Q: The target is a toxin from Candidatus Shapirobacteria, possibly just one domain of it: MKFEPLNFQWDEGNQNKNWQKHQVSKTESEEIFFDNYKIVINDFLHSDKEKRWILFGKTKQKRILYTVFTIRKKIIRIISARDANKKEKKLYEKKARNSKIQK

The starting nanobody is: QVQLQESGGGLVQAGGSLRLSCTTSGRTDDISTLSWFRQAPGEEREFVGAIEVIYGRTDYADSVKGRFTISRDNAKNTFYLQMNSLKTEDTAVYYCAAKDASTYLFAPPPGYWGQGTQVTVSS

This is the structural model for those sequences.
Amino acid sequence: MKFEPLNFQWDEGNQNKNWQKHQVSKTESEEIFFDNYKIVINDFLHSDKEKRWILFGKTKQKRILYTVFTIRKKIIRIISARDANKKEKKLYEKKARNSKIQK
Amino acid sequence: QVQLQESGGGLVQAGGSLRLSCTTSGRTDDISTLSWFRQAPGEEREFVGAIEVIYGRTDYADSVKGRFTISRDNAKNTFYLQMNSLKTEDTAVYYCAAKDASTYLFAPPPGYWGQGTQVTVSS
């Protein structure tokens, strides 16, 4: 079973930041975590304290986002979310295509 | 499947330099991280350094910072560990490793390991 129940932490430090800076809503930034073709990588290779992750994912409106987040006990805290740049979009699209071929 | 092969190990005097190579082959398009680890006899395998392949960011263990440098040659599907100012404490089997990007948030990506190459630093 591929069940991943996801909980998100929103607080004063992150709840409005991505809308204000990048016009990415809370809803959009959560949507990409459910993208079957999302790409998740470790943003920090050797962390003193808390691991960070990068996610590239597509929203329901087909917007491709770059997101930085942390995880504690399966609770996700989104640190930043923005539109993917041209290079990042190409990477997402190539890996999404490859994932479909493997199936 | 990703295959990794280390080369360049050997015997070197303390204070010297050595460059290790790791050649990658197979399904390399999904690799997100290329890493070096080492293991001395009777010790656990220890992180040395890594390069993240999308942005080229590197990170190193404190014991090797300033002495070791990781680089890549994408045309040759090869990444390198340049080891300078070597110490006897650097003696170990060195392994390269690769990690895939994942489509599952909480599952670790598959890891791939080379066979290792011996580095011996003599005084």

Where is the site?

A: It spans target strands carrying I39 to N42, W53 and F56, helical residues including K87, E88, L91 and K94, and loop residues such as K38, F44 and K51. Numbering runs sequentially along each chain, without an antibody scheme. All structures and binding effects here are computed, not measured.

Q: What does the swap I54F in CDR2 do?

A: Predicted affinity rises, and this mutant becomes the incumbent. The starting nanobody has no reliable placement, so its contacts are unknown. The new F54 rests against target K87, E88 and L91, with a backbone hydrogen bond to K87. Its ring plausibly suits the leucine and the hydrocarbon stems of the charged residues.

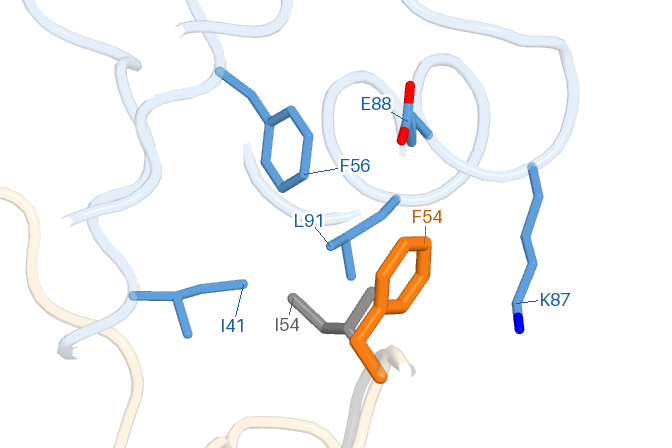
I54F, with the old side chain in gray, the new in orange, and target residues including K87, E88 and L91 in blue. Only one of the repeated predictions is pictured each time, with dashes for its possible hydrogen bonds; the text follows the consensus of the predictions, so the two can differ.

Q: And S102I in CDR3?

A: Predicted affinity falls sharply. Binder S102 makes a backbone-to-backbone hydrogen bond with target V40, while the mutant cannot be placed with confidence. Isoleucine has the same backbone groups, so its bulk may be keeping the chains apart.

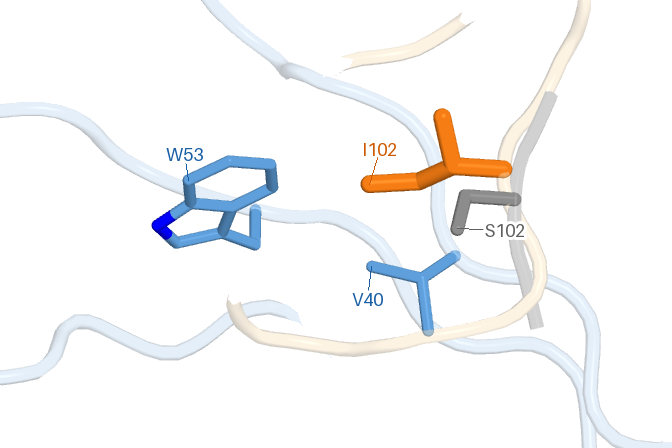
S102I beside target V40 and W53.

Q: What about Y55W with F106G?

A: This is expected to be a much weaker binder. In the incumbent, Y55 lies against target I54, F56, Y66 and E88 and hydrogen bonds to E88, while binder F106 touches target L6, I71 and K74. The mutant has no dependable pose, and this pair alone cannot apportion the blame.

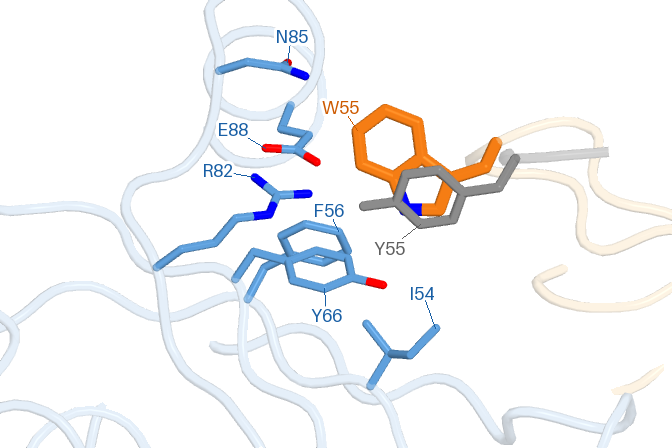
Y55W among target I54, F56, Y66 and E88.

Q: And F106G by itself?

A: Predicted affinity falls, though less steeply, and the placement is again uncertain. Glycine removes the ring that meets target L6, I71 and K74 and makes the loop more flexible. Either effect could hurt in this version of CDR3.

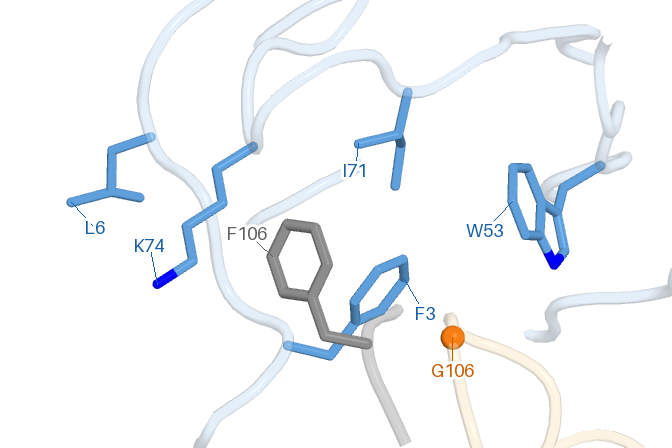
F106G near target L6, W53, I71 and K74.

Q: How does Y55D with Y104Q fare?

A: Predicted affinity drops a long way, with no clear binding mode left. Binder Y104 has no consistent target contact, so suspicion falls on Y55D, which would put a negative charge by target E88 and take a ring off a hydrophobic patch. Neither swap is isolated, though.

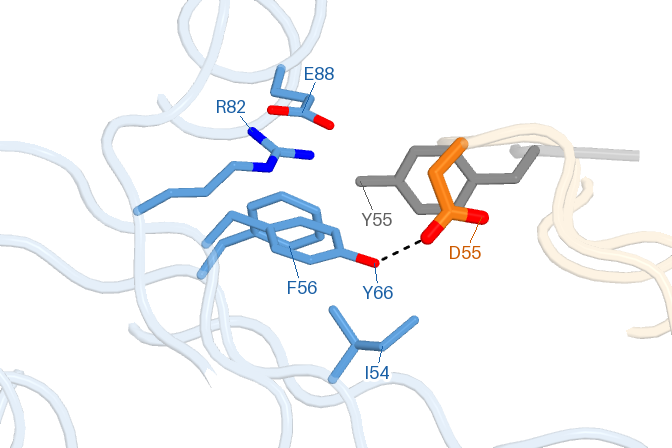
Y55D with target I54, F56, Y66 and E88.

Q: What happens with S102L?

A: A far weaker binder is expected. The backbone pairing with target V40 gives way to an unsettled pose. Leucine and isoleucine branch differently yet both fail, which suggests that size is the problem.

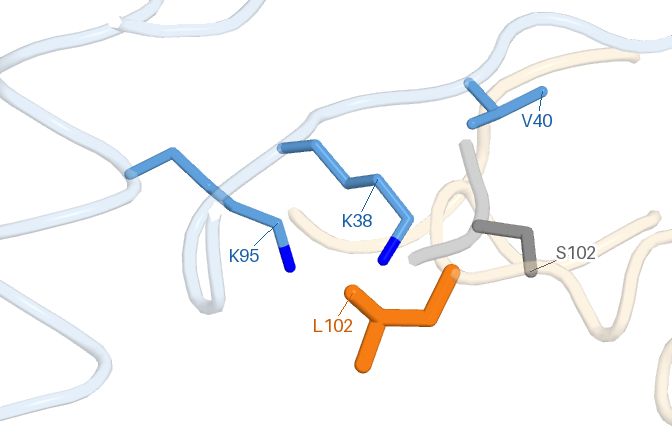
S102L next to target K38, V40 and K95.

Q: Suppose E52D, S102I, T103V and G111D come together?

A: Predicted affinity falls steeply, and no trustworthy pose emerges. In the incumbent, E52 leans on target I41, T103 has a backbone hydrogen bond to target K38, and G111 makes no lasting contact. S102I is already very damaging alone, so little can be learned about its companions.

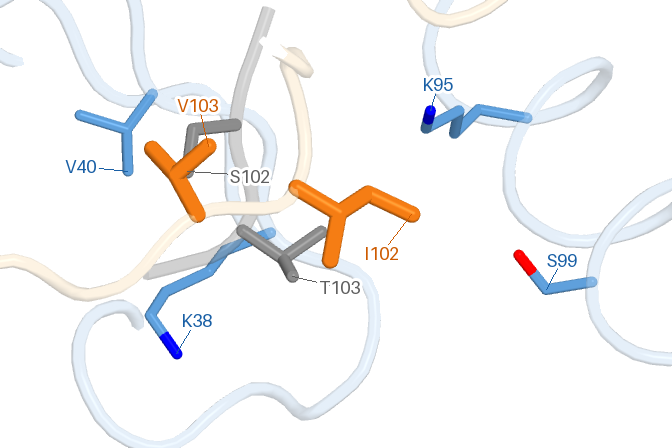
S102I and T103V near target K38, V40 and K95.

Q: What does D29K in CDR1 do?

A: It causes a large fall in predicted affinity. Binder D29 forms a salt bridge with target K94, and the mutant has no convincing placement. Reversing the charge probably turns attraction into repulsion.

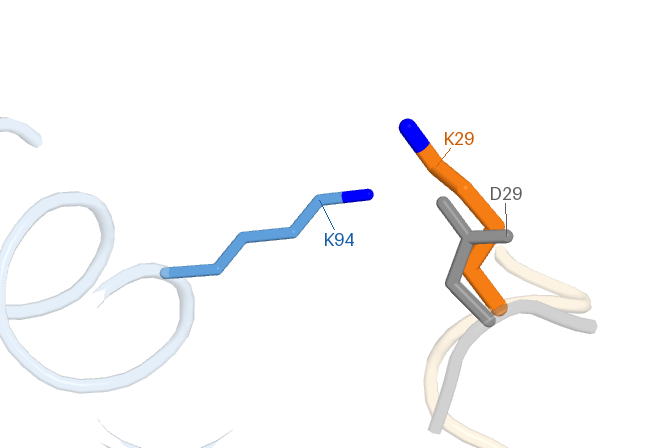
D29K beside target K94.

Q: And F54W?

A: That mutant is expected to bind much more weakly. The incumbent's F54 fits against target K87, E88 and L91, whereas tryptophan leaves the pose unresolved. Since phenylalanine also beats isoleucine, shape seems to matter here beyond hydrophobicity.

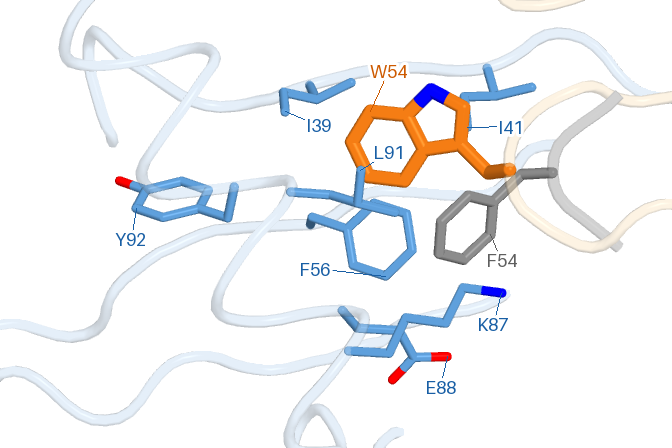
F54W among target K87, E88, L91 and Y92.

Q: What about D29Y, S32T, R57E and D59N?

A: Predicted affinity falls heavily, with no credible pose. The incumbent's D29 and R57 form salt bridges with target K94 and D43, and its R57, S32 and D59 touch target L45, I41 and H46, respectively. Losing both charge pairs is a plausible cause, but the effects cannot be separated.

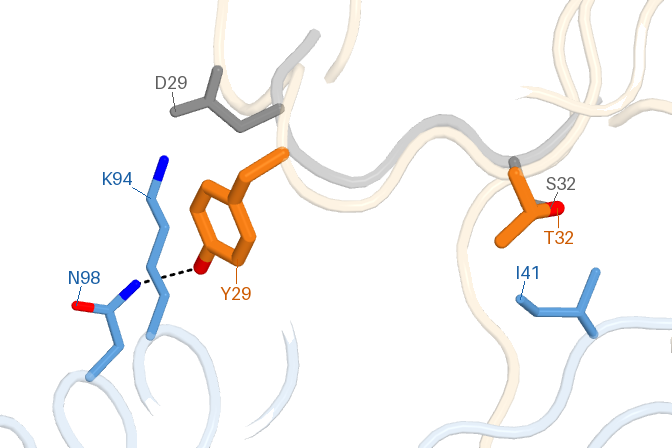
D29Y and S32T with target I41, K94 and N98.

Q: How about Y55W alone?

A: A much weaker binder is predicted, and its placement is uncertain. Tryptophan lacks the hydroxyl that tyrosine can offer target E88, and may be too large to sit against target I54, F56 and Y66. An aromatic ring alone appears insufficient.

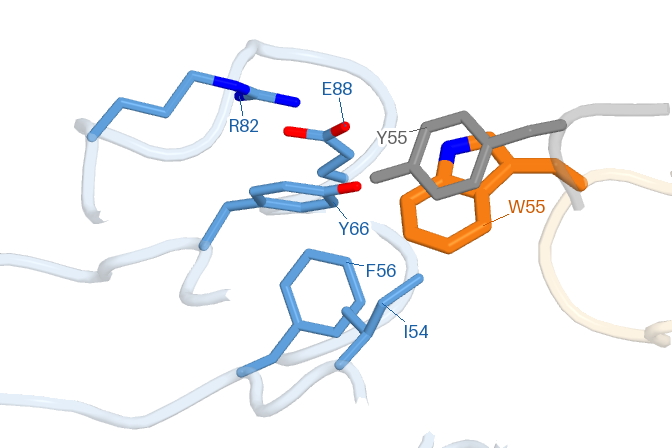
Y55W near target I54, F56, Y66 and E88.

Q: And D29E with F106T?

A: Predicted affinity falls, so the I54F mutant remains the incumbent. Glutamate keeps the charge that pairs with target K94 but lengthens the reach, while threonine removes the ring lying against target L6, I71 and K74. With no reliable pose, either could be responsible.

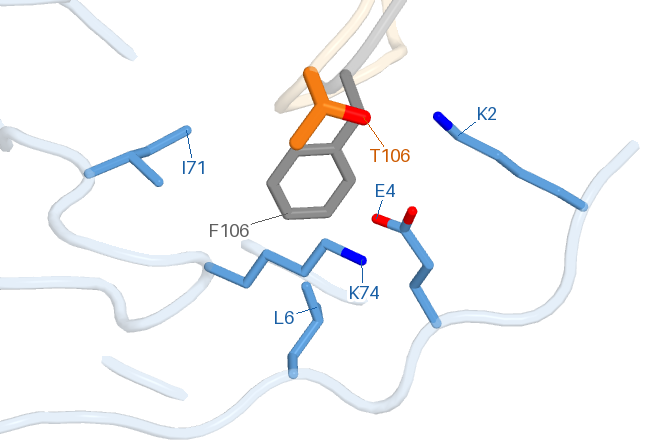
F106T beside target L6, I71 and K74.

Q: What comes of R57F, A101M, F106G and P108E?

A: Predicted affinity rises, and all four swaps enter the incumbent. Binder A101 only grazes the target, whereas M101 nestles against target I39, L91 and K95. F57 gives up arginine's salt bridge to target D43 but keeps contact with L45. G106 trades the ring's packing for a backbone hydrogen bond to target W53. E108 touches target M1 and hydrogen bonds to its backbone, where proline has no steady contact.

The pose also shifts: binder R27 reaches target Q102, binder L105 meets target F3, and binder Y55 leaves target Y66. F106G hurts alone, so its partners may compensate for it or change its setting. No single swap can take the credit.

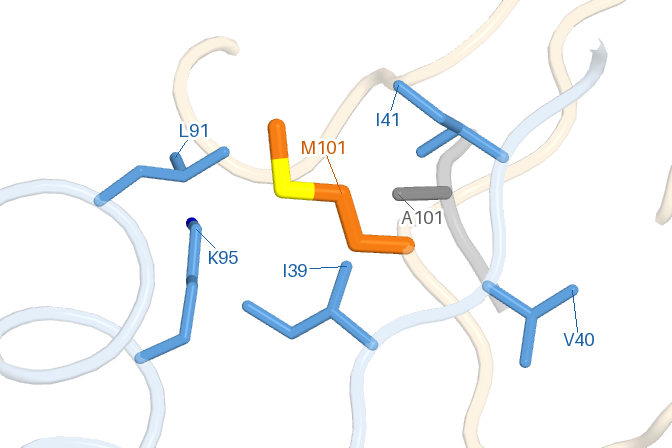
A101M among target I39, L91 and K95.

Q: What about L105I with A107E?

A: This is expected to be a stronger binder, and it takes over as incumbent. Binder L105 touches target F3 and F33, while I105 sits among target L6, F33, K38, F69 and I76, a mostly hydrophobic cluster. Binder A107 merely brushes target M1 and W53, while E107 forms a salt bridge with target K51. Either swap could explain the gain.

Elsewhere, binder K99 gains a hydrogen bond to target N42, and binder T103 settles against target K38. Binder M101 loses target K95, and binder E108 loses its hydrogen bond to target M1.

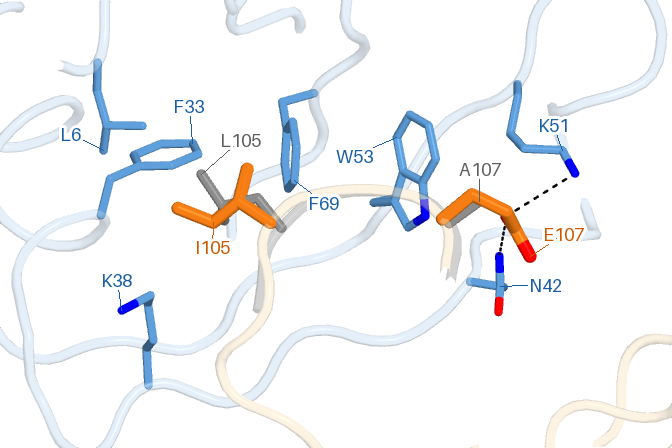
L105I and A107E with target L6, F33, K38, K51 and F69.

Q: And F54T with T103Y?

A: Predicted affinity falls sharply, leaving no well-defined pose. Threonine probably cannot replace the ring against target K87, E88 and L91, and tyrosine may crowd the spot where binder T103 meets target K38. Their shares are unknown.

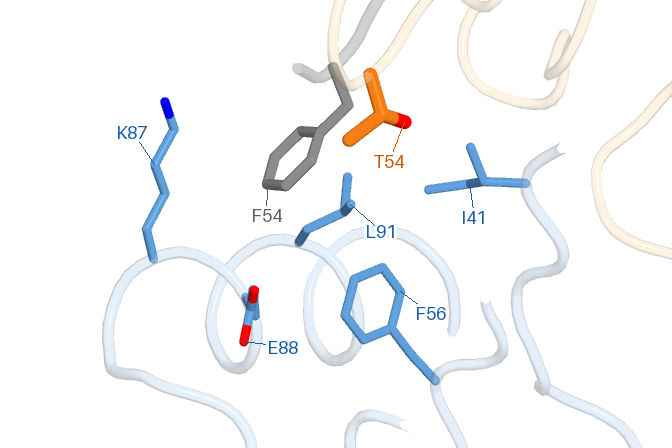
F54T near target K87, E88 and L91.

Q: How do S32N, I51N, T103E and Y104R fare?

A: The mutant is expected to be a weaker binder, so the incumbent stays. E103 replaces threonine's packing against target K38 with a backbone hydrogen bond and adds a salt bridge to target K95. The other swapped positions only skim the target before and after.

Binder F54 gains contact with target I41, and binder F57 with target D43 and I54. However, binder T33, K99 and I105 lose their links to target F44, N42 and L6, respectively. These mixed changes do not clearly explain the fall.

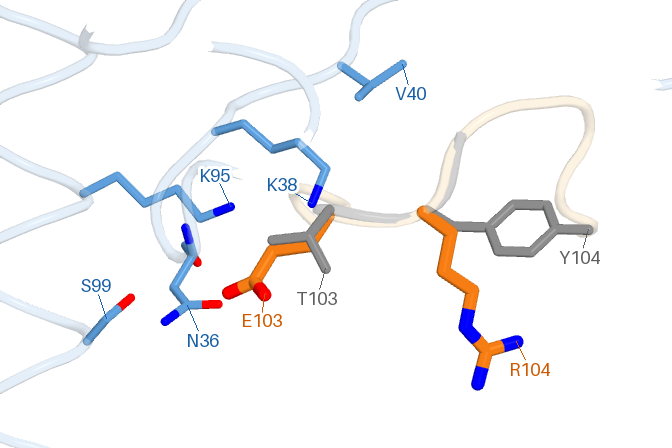
T103E and Y104R beside target K38, V40 and K95.

Q: Which design comes out best?

A: The one carrying I54F, R57F, A101M, L105I, F106G, A107E and P108E. Its interface is confidently modelled, and it is expected to be a far stronger binder than the start: QVQLQESGGGLVQAGGSLRLSCTTSGRTDDISTLSWFRQAPGEEREFVGAIEVFYGFTDYADSVKGRFTISRDNAKNTFYLQMNSLKTEDTAVYYCAAKDMSTYIGEEPPGYWGQGTQVTVSS

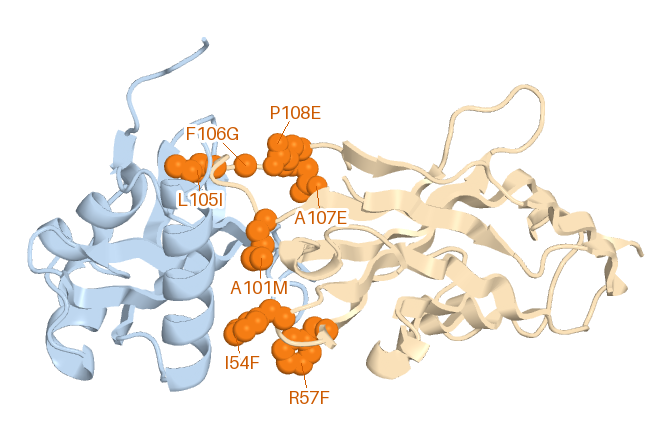
The whole final complex, with the target pale blue, the binder pale orange, and side chains that differ from the start as orange spheres.

Q: So what does this target want from a binder?

A: In CDR2, the predictions favor phenylalanine at 54 against the target helix around L91, and tyrosine at 55 to cover target I41, I54 and F56 and hydrogen bond to E88. In CDR1 they favor aspartate at 29, opposite target K94. Binder T33, A50, E52, F57 and D59 gather around target F44.

In CDR3, they favor a small serine at 102, pairing backbones with target V40. Hydrophobic M101 and I105, and acidic E107 facing target K51, are favored as parts of combinations, as is G106.

They argue against bulk at binder position 102, tryptophan at 54 or 55, lysine at 29, and removing the ring at 106 without accompanying changes.